# Reading a nanobody interface on a YgjP-like metallopeptidase domain

A tyrosine on one of the target's helices offers a binder both an aromatic ring to rest against and a hydroxyl for hydrogen bonding. The target is a bacterial YgjP-like metallopeptidase domain-containing protein, and the binder is a nanobody, numbered sequentially along its chain. All structures here, and all verdicts on whether binding rises, falls or holds, come from computation rather than measurement.

Target sequence: MEIIYKPIRHAYAKITKEGNLQLCIPSRLRDNQKFKEQLLEKGEKLLLRYNKKNHIQSVTDEYVLLFGEQVPLQEVTSSPKKLATELKHILYDYAKPLFDEYSEKLKTPYNELKIRKVTAKWGSCTSDQRMMLNTNLVHLPTRLIQYVIIHEACHLKIKNHSPRFRNLVEIYCPNYKLLRKELRSFILK

Starting nanobody: EVQLVESGGGLVQAGGSLRLSCAASGSIFRIRLVGWYRQAPGKQRVVVASIDPQALTIYSNSVKGRFTISRDNAKNTVYLQMNSLKPEDTAVYYCWLSRFRGRSYWGQGTQVTVSS

Predicted starting complex, target first:
Amino acid sequence: MEIIYKPIRHAYAKITKEGNLQLCIPSRLRDNQKFKEQLLEKGEKLLLRYNKKNHIQSVTDEYVLLFGEQVPLQEVTSSPKKLATELKHILYDYAKPLFDEYSEKLKTPYNELKIRKVTAKWGSCTSDQRMMLNTNLVHLPTRLIQYVIIHEACHLKIKNHSPRFRNLVEIYCPNYKLLRKELRSFILK
Amino acid sequence: EVQLVESGGGLVQAGGSLRLSCAASGSIFRIRLVGWYRQAPGKQRVVVASIDPQALTIYSNSVKGRFTISRDNAKNTVYLQMNSLKPEDTAVYYCWLSRFRGRSYWGQGTQVTVSS
Repeated sequence: MEIIYKPIRHAYAKITKEGNLQLCIPSRLRDNQKFKEQLLEKGEKLLLRYNKKNHIQSVTDEYVLLFGEQVPLQEVTSSPKKLATELKHILYDYAKPLFDEYSEKLKTPYNELKIRKVTAKWGSCTSDQRMMLNTNLVHLPTRLIQYVIIHEACHLKIKNHSPRFRNLVEIYCPNYKLLRKELRSFILK
Repeated sequence: EVQLVESGGGLVQAGGSLRLSCAASGSIFRIRLVGWYRQAPGKQRVVVASIDPQALTIYSNSVKGRFTISRDNAKNTVYLQMNSLKPEDTAVYYCWLSRFRGRSYWGQGTQVTVSS
């Protein structure tokens, strides 16, 4: 994803021929963080719709979908046989610092993080504080991955899906209901 | 291999501003979580801000509203705009890239000193 500042009147988002999100922002709005966040949210929705409409696959001979964007396969791995391991490393490297940060914010440690390819769920937190993320999350836009991270981190404090748990998730993820709905549109089954 | 070069540190009066830059060499910058840590004298290195490949940001509570992290993937560069600086912001600031194949990448650090 790229952010480009131009002498234009109106901001826009587009998807490049390579399948990448590009945000073009008027130079006068460079320091307007709220505007940039709103445009980014619209851009990620555009990327999701684009990938669905064009039947963009997670992995092909030419590219792998990373964080919702097409990345040339040779940039990710030297060998197709190593791709599954590289995807686990990429997701782990993204998620580990975020779990550490939310563990600190929640004042509750966790024991480990593992990345596994499973068919039933996007993530889990065991009663003994072991975190798991599904490898397939690596293909999704990072807002959806962060939602899963926040959701599982909140289970360090509250082990059920009560209103109290949902309120805790909402503190760290105010738009969680929208993100949960968007995540359900991706197939695990 | 990835190398990180920070710049923009220095001495500034309280209430002032500084902009830190970190240029990364090597591949795959655009798919990494990147950020800034700081270490005050006698304290542990702590996170200041991070920004992900989709430009989602996370700030520590102590800097939220005053500091702004941004990235330019075309230039392999991450920035930290620091406004309304306070003496407690005095620290060595480190650029950081998320671990890749079990290895975290750190810059050498740049000193920021805020005089009262």

The tyrosine is Tyr94, which meets the nanobody's CDR2 loop. Each variant makes one replacement in the working design, the best so far, and is compared with it.

## 1. Ile31 to Val

Replacing Ile31 with Val in CDR1 is predicted to weaken binding. Isoleucine rests against the target's Leu66 and Ile90. Valine is a carbon shorter and may not reach this hydrophobic patch, though the variant has no reliable pose to confirm that.

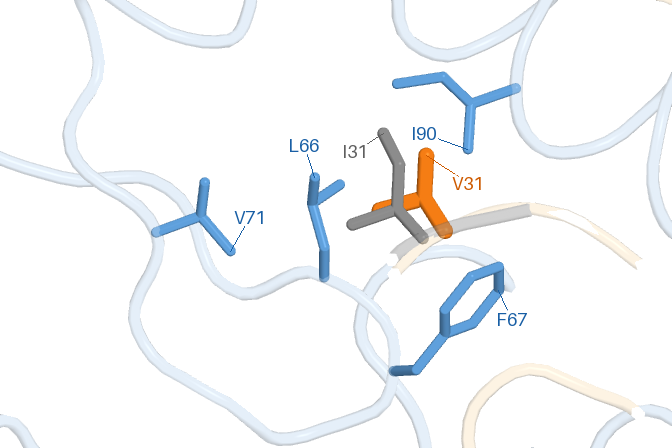
Ile31 to Val, with the old side chain gray, the new one orange, and target residues Leu66, Phe67, Val71 and Ile90 blue. Here and below, any dashes link polar atoms that lie close in one sampled model; the text follows the consensus of the predictions, so the two can differ.

## 2. Gln54 to Leu

Gln54 to Leu, in CDR2, is predicted to weaken binding greatly. Glutamine hydrogen-bonds to the target's Glu69 and Phe67 backbone, and lies against Thr142. The variant cannot be placed confidently, plausibly because leucine's side chain forms no hydrogen bonds.

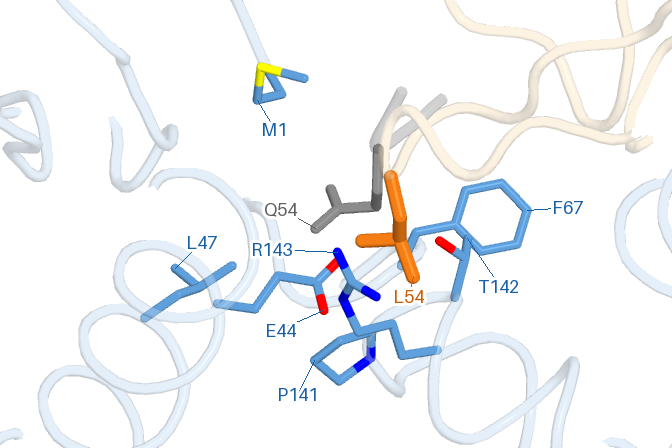
Gln54 to Leu, overlaid on the earlier pose, near target Phe67 and Thr142.

## 3. Gln54 to Asn

With Gln54 changed to Asn, predicted binding strengthens. The shorter amide gives up the target's Glu69, keeps the Phe67 backbone bond and adds hydrogen bonds to the side chain and backbone of Thr142. It seems better spaced for these partners. Elsewhere, binder Ile58 gains contact with target Leu98, and binder Arg101 settles against Glu86. Asn54 enters the working design.

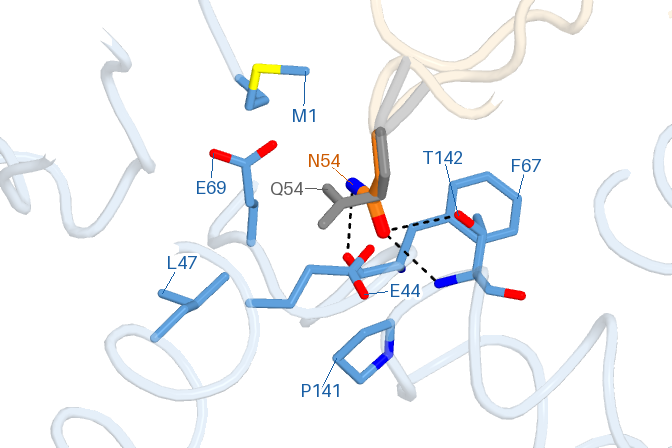
Gln54 to Asn among target Phe67, Glu69 and Thr142.

## 4. Asn54 to Asp

Asn54 to Asp sharply weakens predicted binding, and no dependable pose emerges. Aspartate has nearly the same shape, but cannot donate side-chain hydrogen bonds as asparagine can to the target's Phe67 and Thr142. Its negative charge may also be unwelcome near Glu44 and Glu69.

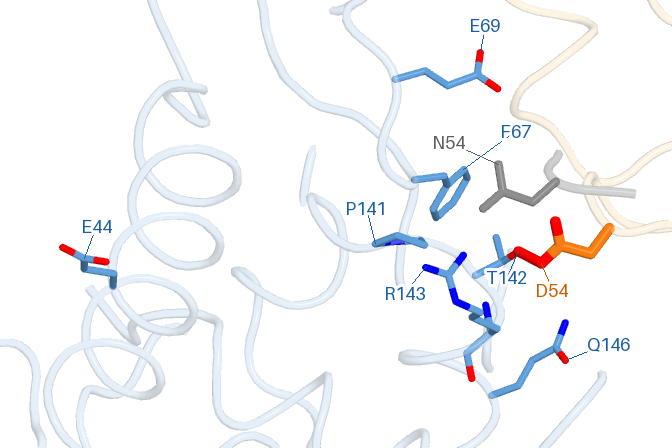
Asn54 to Asp near target Glu44, Phe67, Glu69 and Thr142.

## 5. Asn54 to Val

Changing Asn54 to Val is also predicted to weaken binding severely. Valine's side chain cannot hydrogen-bond to the target's Phe67 or Thr142, and the placement becomes uncertain. Together, the variants here suggest a need for a neutral amide.

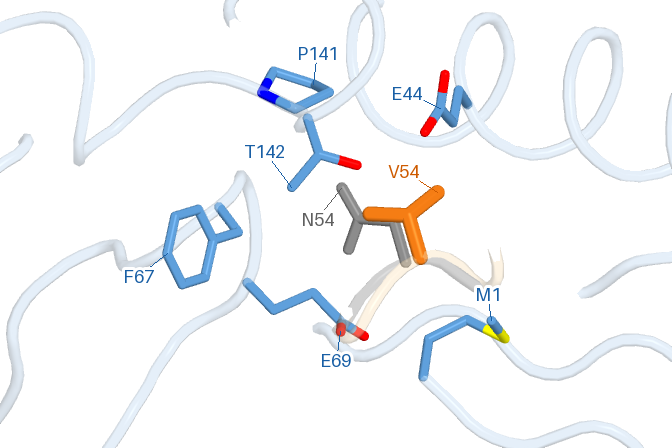
Asn54 to Val, overlaid on the earlier pose, near target Phe67 and Thr142.

## 6. Pro53 to Ile

For Pro53 to Ile in CDR2, the prediction is much weaker binding. Proline nestles against the target's Phe67 and Tyr94 rings while restraining its own backbone. Isoleucine yields no trustworthy pose, so either extra bulk or an altered loop shape could be responsible.

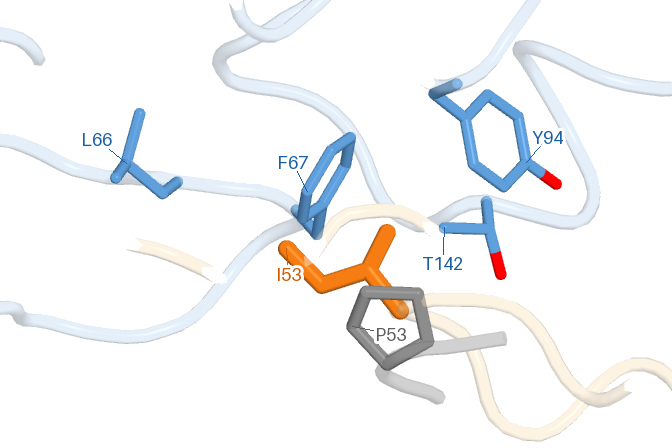
Pro53 to Ile, overlaid on the earlier pose, beside target Phe67 and Tyr94.

## 7. Arg101 to Leu

Arg101 to Leu, in CDR3, is expected to weaken binding markedly. Arginine forms a salt bridge with the target's Glu86 and hydrogen-bonds to the Val76 backbone. Leucine's side chain can do neither, which may explain why the variant finds no convincing position.

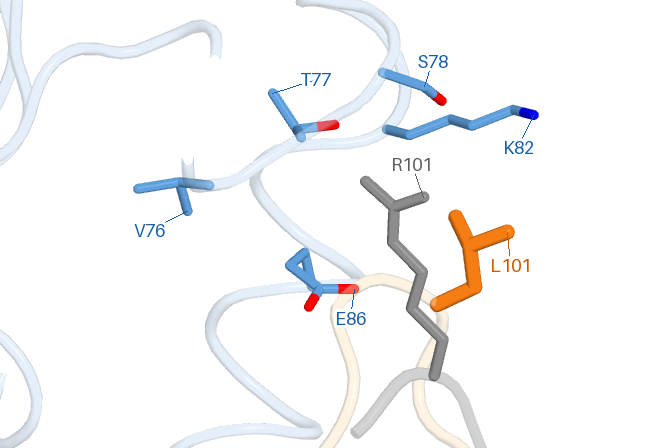
Arg101 to Leu near target Val76 and Glu86.

## 8. Leu33 to Arg

When Leu33 in CDR1 becomes Arg, predicted binding weakens steeply. Leucine leans on the target's Pro97, a nonpolar surface on a helix. A long, charged side chain probably suits it poorly, although the new contacts cannot be modelled reliably.

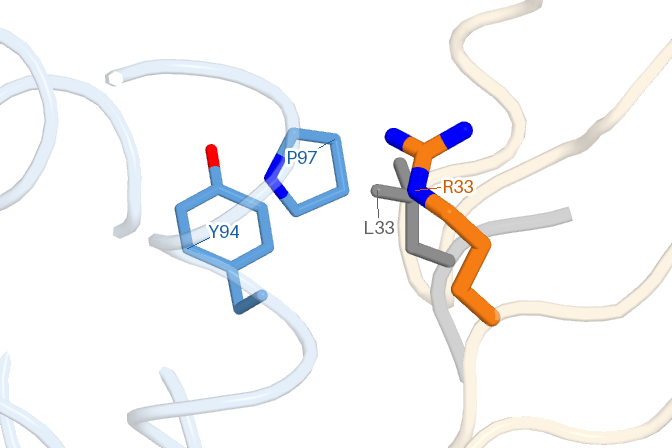
Leu33 to Arg beside target Tyr94 and Pro97.

## 9. Asp52 to Glu

Asp52 to Glu, in CDR2, is predicted to weaken binding heavily. Aspartate fits against the target's Tyr94 and Thr142 and hydrogen-bonds to both. Glutamate keeps the charge, yet the pose is in doubt; its extra carbon may push the carboxylate out of position.

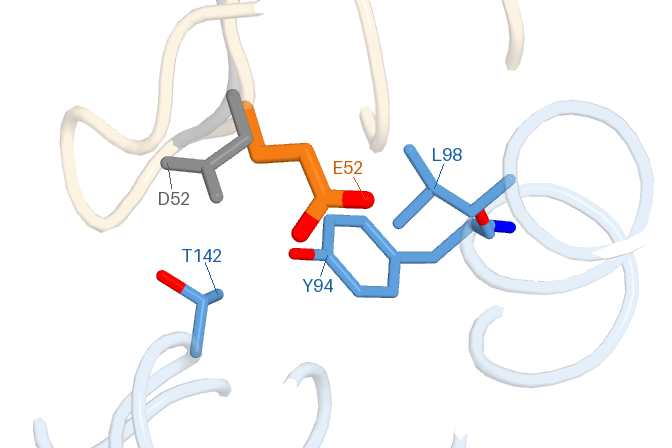
Asp52 to Glu, overlaid on the earlier pose, near target Tyr94 and Thr142.

## 10. Leu33 to Gly

Much weaker binding is predicted for Leu33 to Gly, with no settled pose. Glycine removes the side chain that covers the target's Pro97 and may loosen the backbone. Simply avoiding charge here appears insufficient.

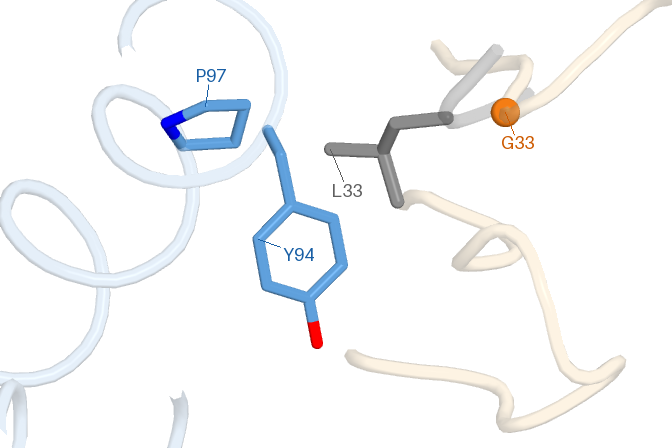
Leu33 to Gly beside target Tyr94 and Pro97.

## 11. Leu56 to Thr

Replacing Leu56 with Thr in CDR2 greatly weakens computed binding. Leucine lies along the target's Thr142, Arg143 and Gln146, polar residues that still offer carbon surface. The smaller threonine probably covers less of it, but its placement is unresolved.

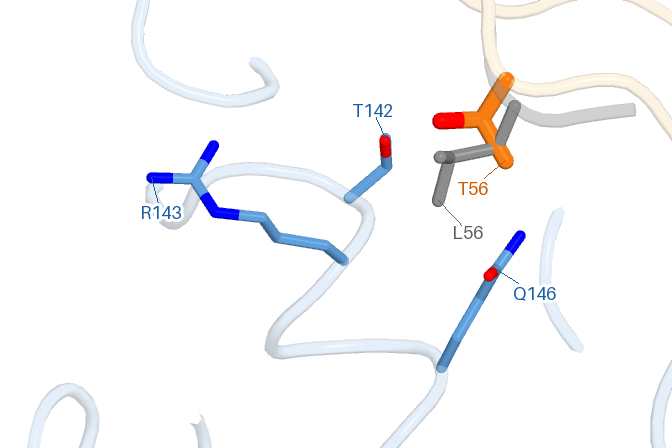
Leu56 to Thr beside target Thr142, Arg143 and Gln146.

## 12. Ile31 to Leu

Ile31 to Leu is predicted to strengthen binding. In the working design, isoleucine touches only the target's Leu66; leucine also reaches Phe67. Given the valine result, branching farther from the backbone seems to provide useful reach. Binder Leu33 gains contact with Leu98, while binder Arg101 no longer lies against Glu86. Leu31 is carried forward.

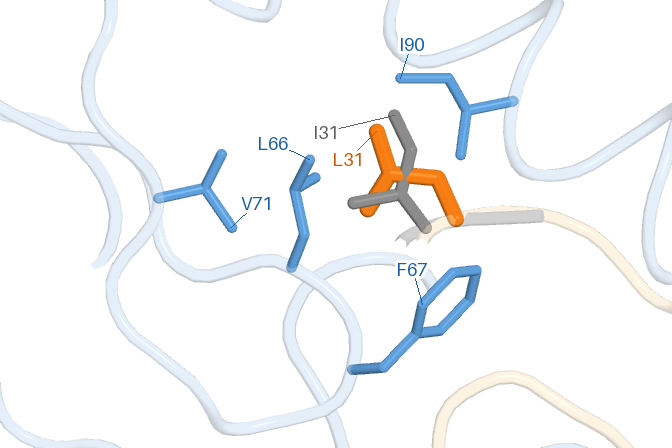
Ile31 to Leu near target Leu66, Phe67, Val71 and Ile90.

## 13. Pro53 to Leu

Pro53 to Leu brings a large predicted weakening of binding and no credible pose. Like isoleucine, leucine is hydrophobic, so the spot against the target's Phe67 and Tyr94 seems to call for proline's compactness or rigidity.

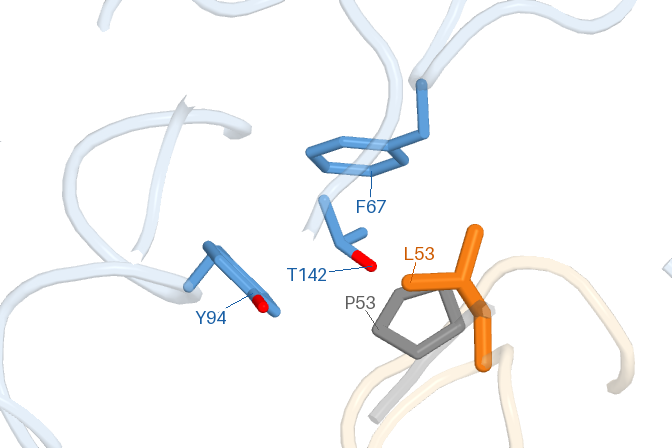
Pro53 to Leu beside target Phe67, Tyr94 and Thr142.

## 14. Leu33 to Tyr

Turning Leu33 into Tyr is predicted to weaken binding substantially. Leucine now touches the target's Pro97 and Leu98, and a broad ring may crowd them, though the variant's position is unclear. With the arginine and glycine results, this points to a medium-sized aliphatic side chain.

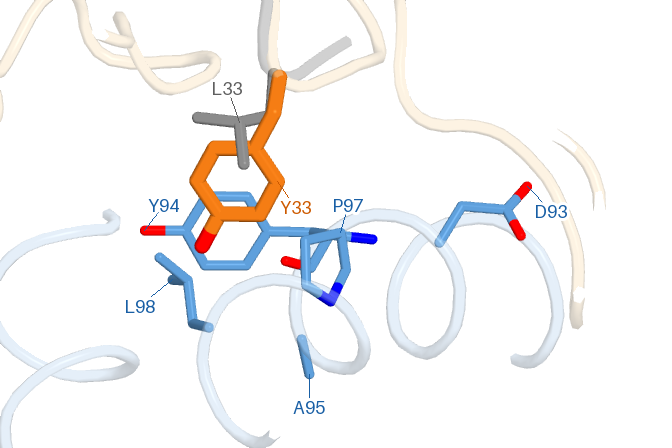
Leu33 to Tyr, overlaid on the earlier pose, near target Tyr94, Pro97 and Leu98.

## 15. Arg30 to Gln

With Arg30 to Gln in CDR1, modelled binding is far weaker. Arginine lies on the target's Val71 and forms a salt bridge with Glu75, whereas glutamine holds no lasting contact. Binder Leu31 picks up Val71, but binder Leu33 loses Leu98 and binder Tyr59 loses Gln33. Both charge and length probably matter.

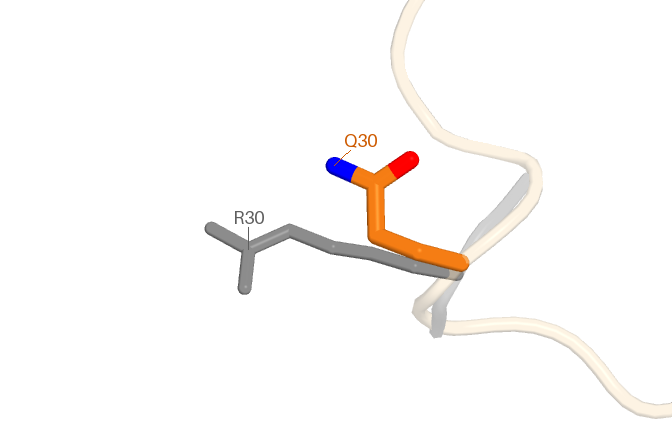
Arg30 to Gln, with the old binder overlaid on the new pose and no target residue close enough to draw.

## 16. Ala55 to Leu

Ala55 to Leu, in CDR2, strengthens predicted binding. Alanine touches only the target's Met1, while leucine extends to Ile3 and Leu40, apparently filling unused hydrophobic space. Binder Asn54 also gains contact with Met1, and framework Thr68 takes over from Tyr59 against target Gln33. Leu55 is kept.

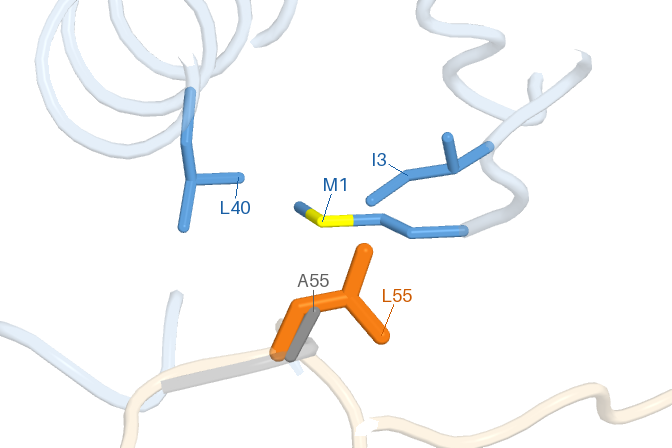
Ala55 to Leu beside target Met1, Ile3 and Leu40.

## The resulting design

The best design combines Leu31, Asn54 and Leu55. It is predicted to bind far more strongly than the starting nanobody, with a confidently modelled interface.

Final nanobody: EVQLVESGGGLVQAGGSLRLSCAASGSIFRLRLVGWYRQAPGKQRVVVASIDPNLLTIYSNSVKGRFTISRDNAKNTVYLQMNSLKPEDTAVYYCWLSRFRGRSYWGQGTQVTVSS

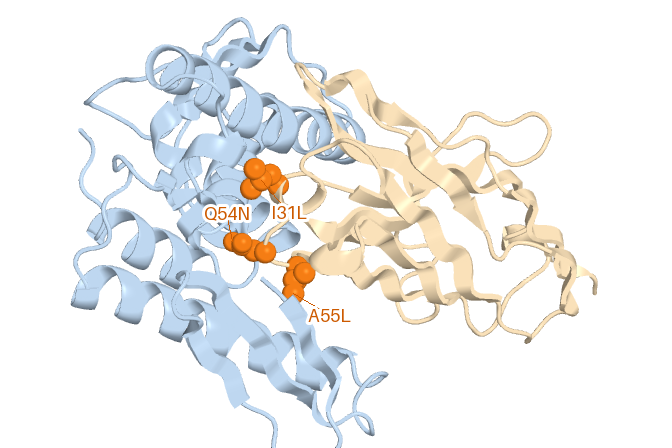
The final complex, with the target pale blue, the binder pale orange and the changed side chains as orange spheres.

## What this target wants

The predictions favor a precisely spaced CDR2 core: Asp52 bonding to the target's Tyr94, Thr142 and Gln146, Pro53 against Phe67 and Tyr94, and Asn54 bridging Phe67 and Thr142.

Around that core, they favor leucines: binder position 31 on target Leu66 and Phe67, 33 on Pro97 and Leu98, 55 on Met1, Ile3 and Leu40, and 56 on Thr142 and Arg143. Arginine is preferred at binder position 30, opposite Glu75, and at 101. The final model shows Arg101 only in a backbone hydrogen bond to target Asp93, so its side chain's role is less certain.

The predictions argue against shrinking the leucines, putting charge or an aromatic ring at 33, lengthening Asp52, replacing Pro53 with a larger hydrophobe, placing an acid or hydrophobe at 54, or neutralizing either arginine.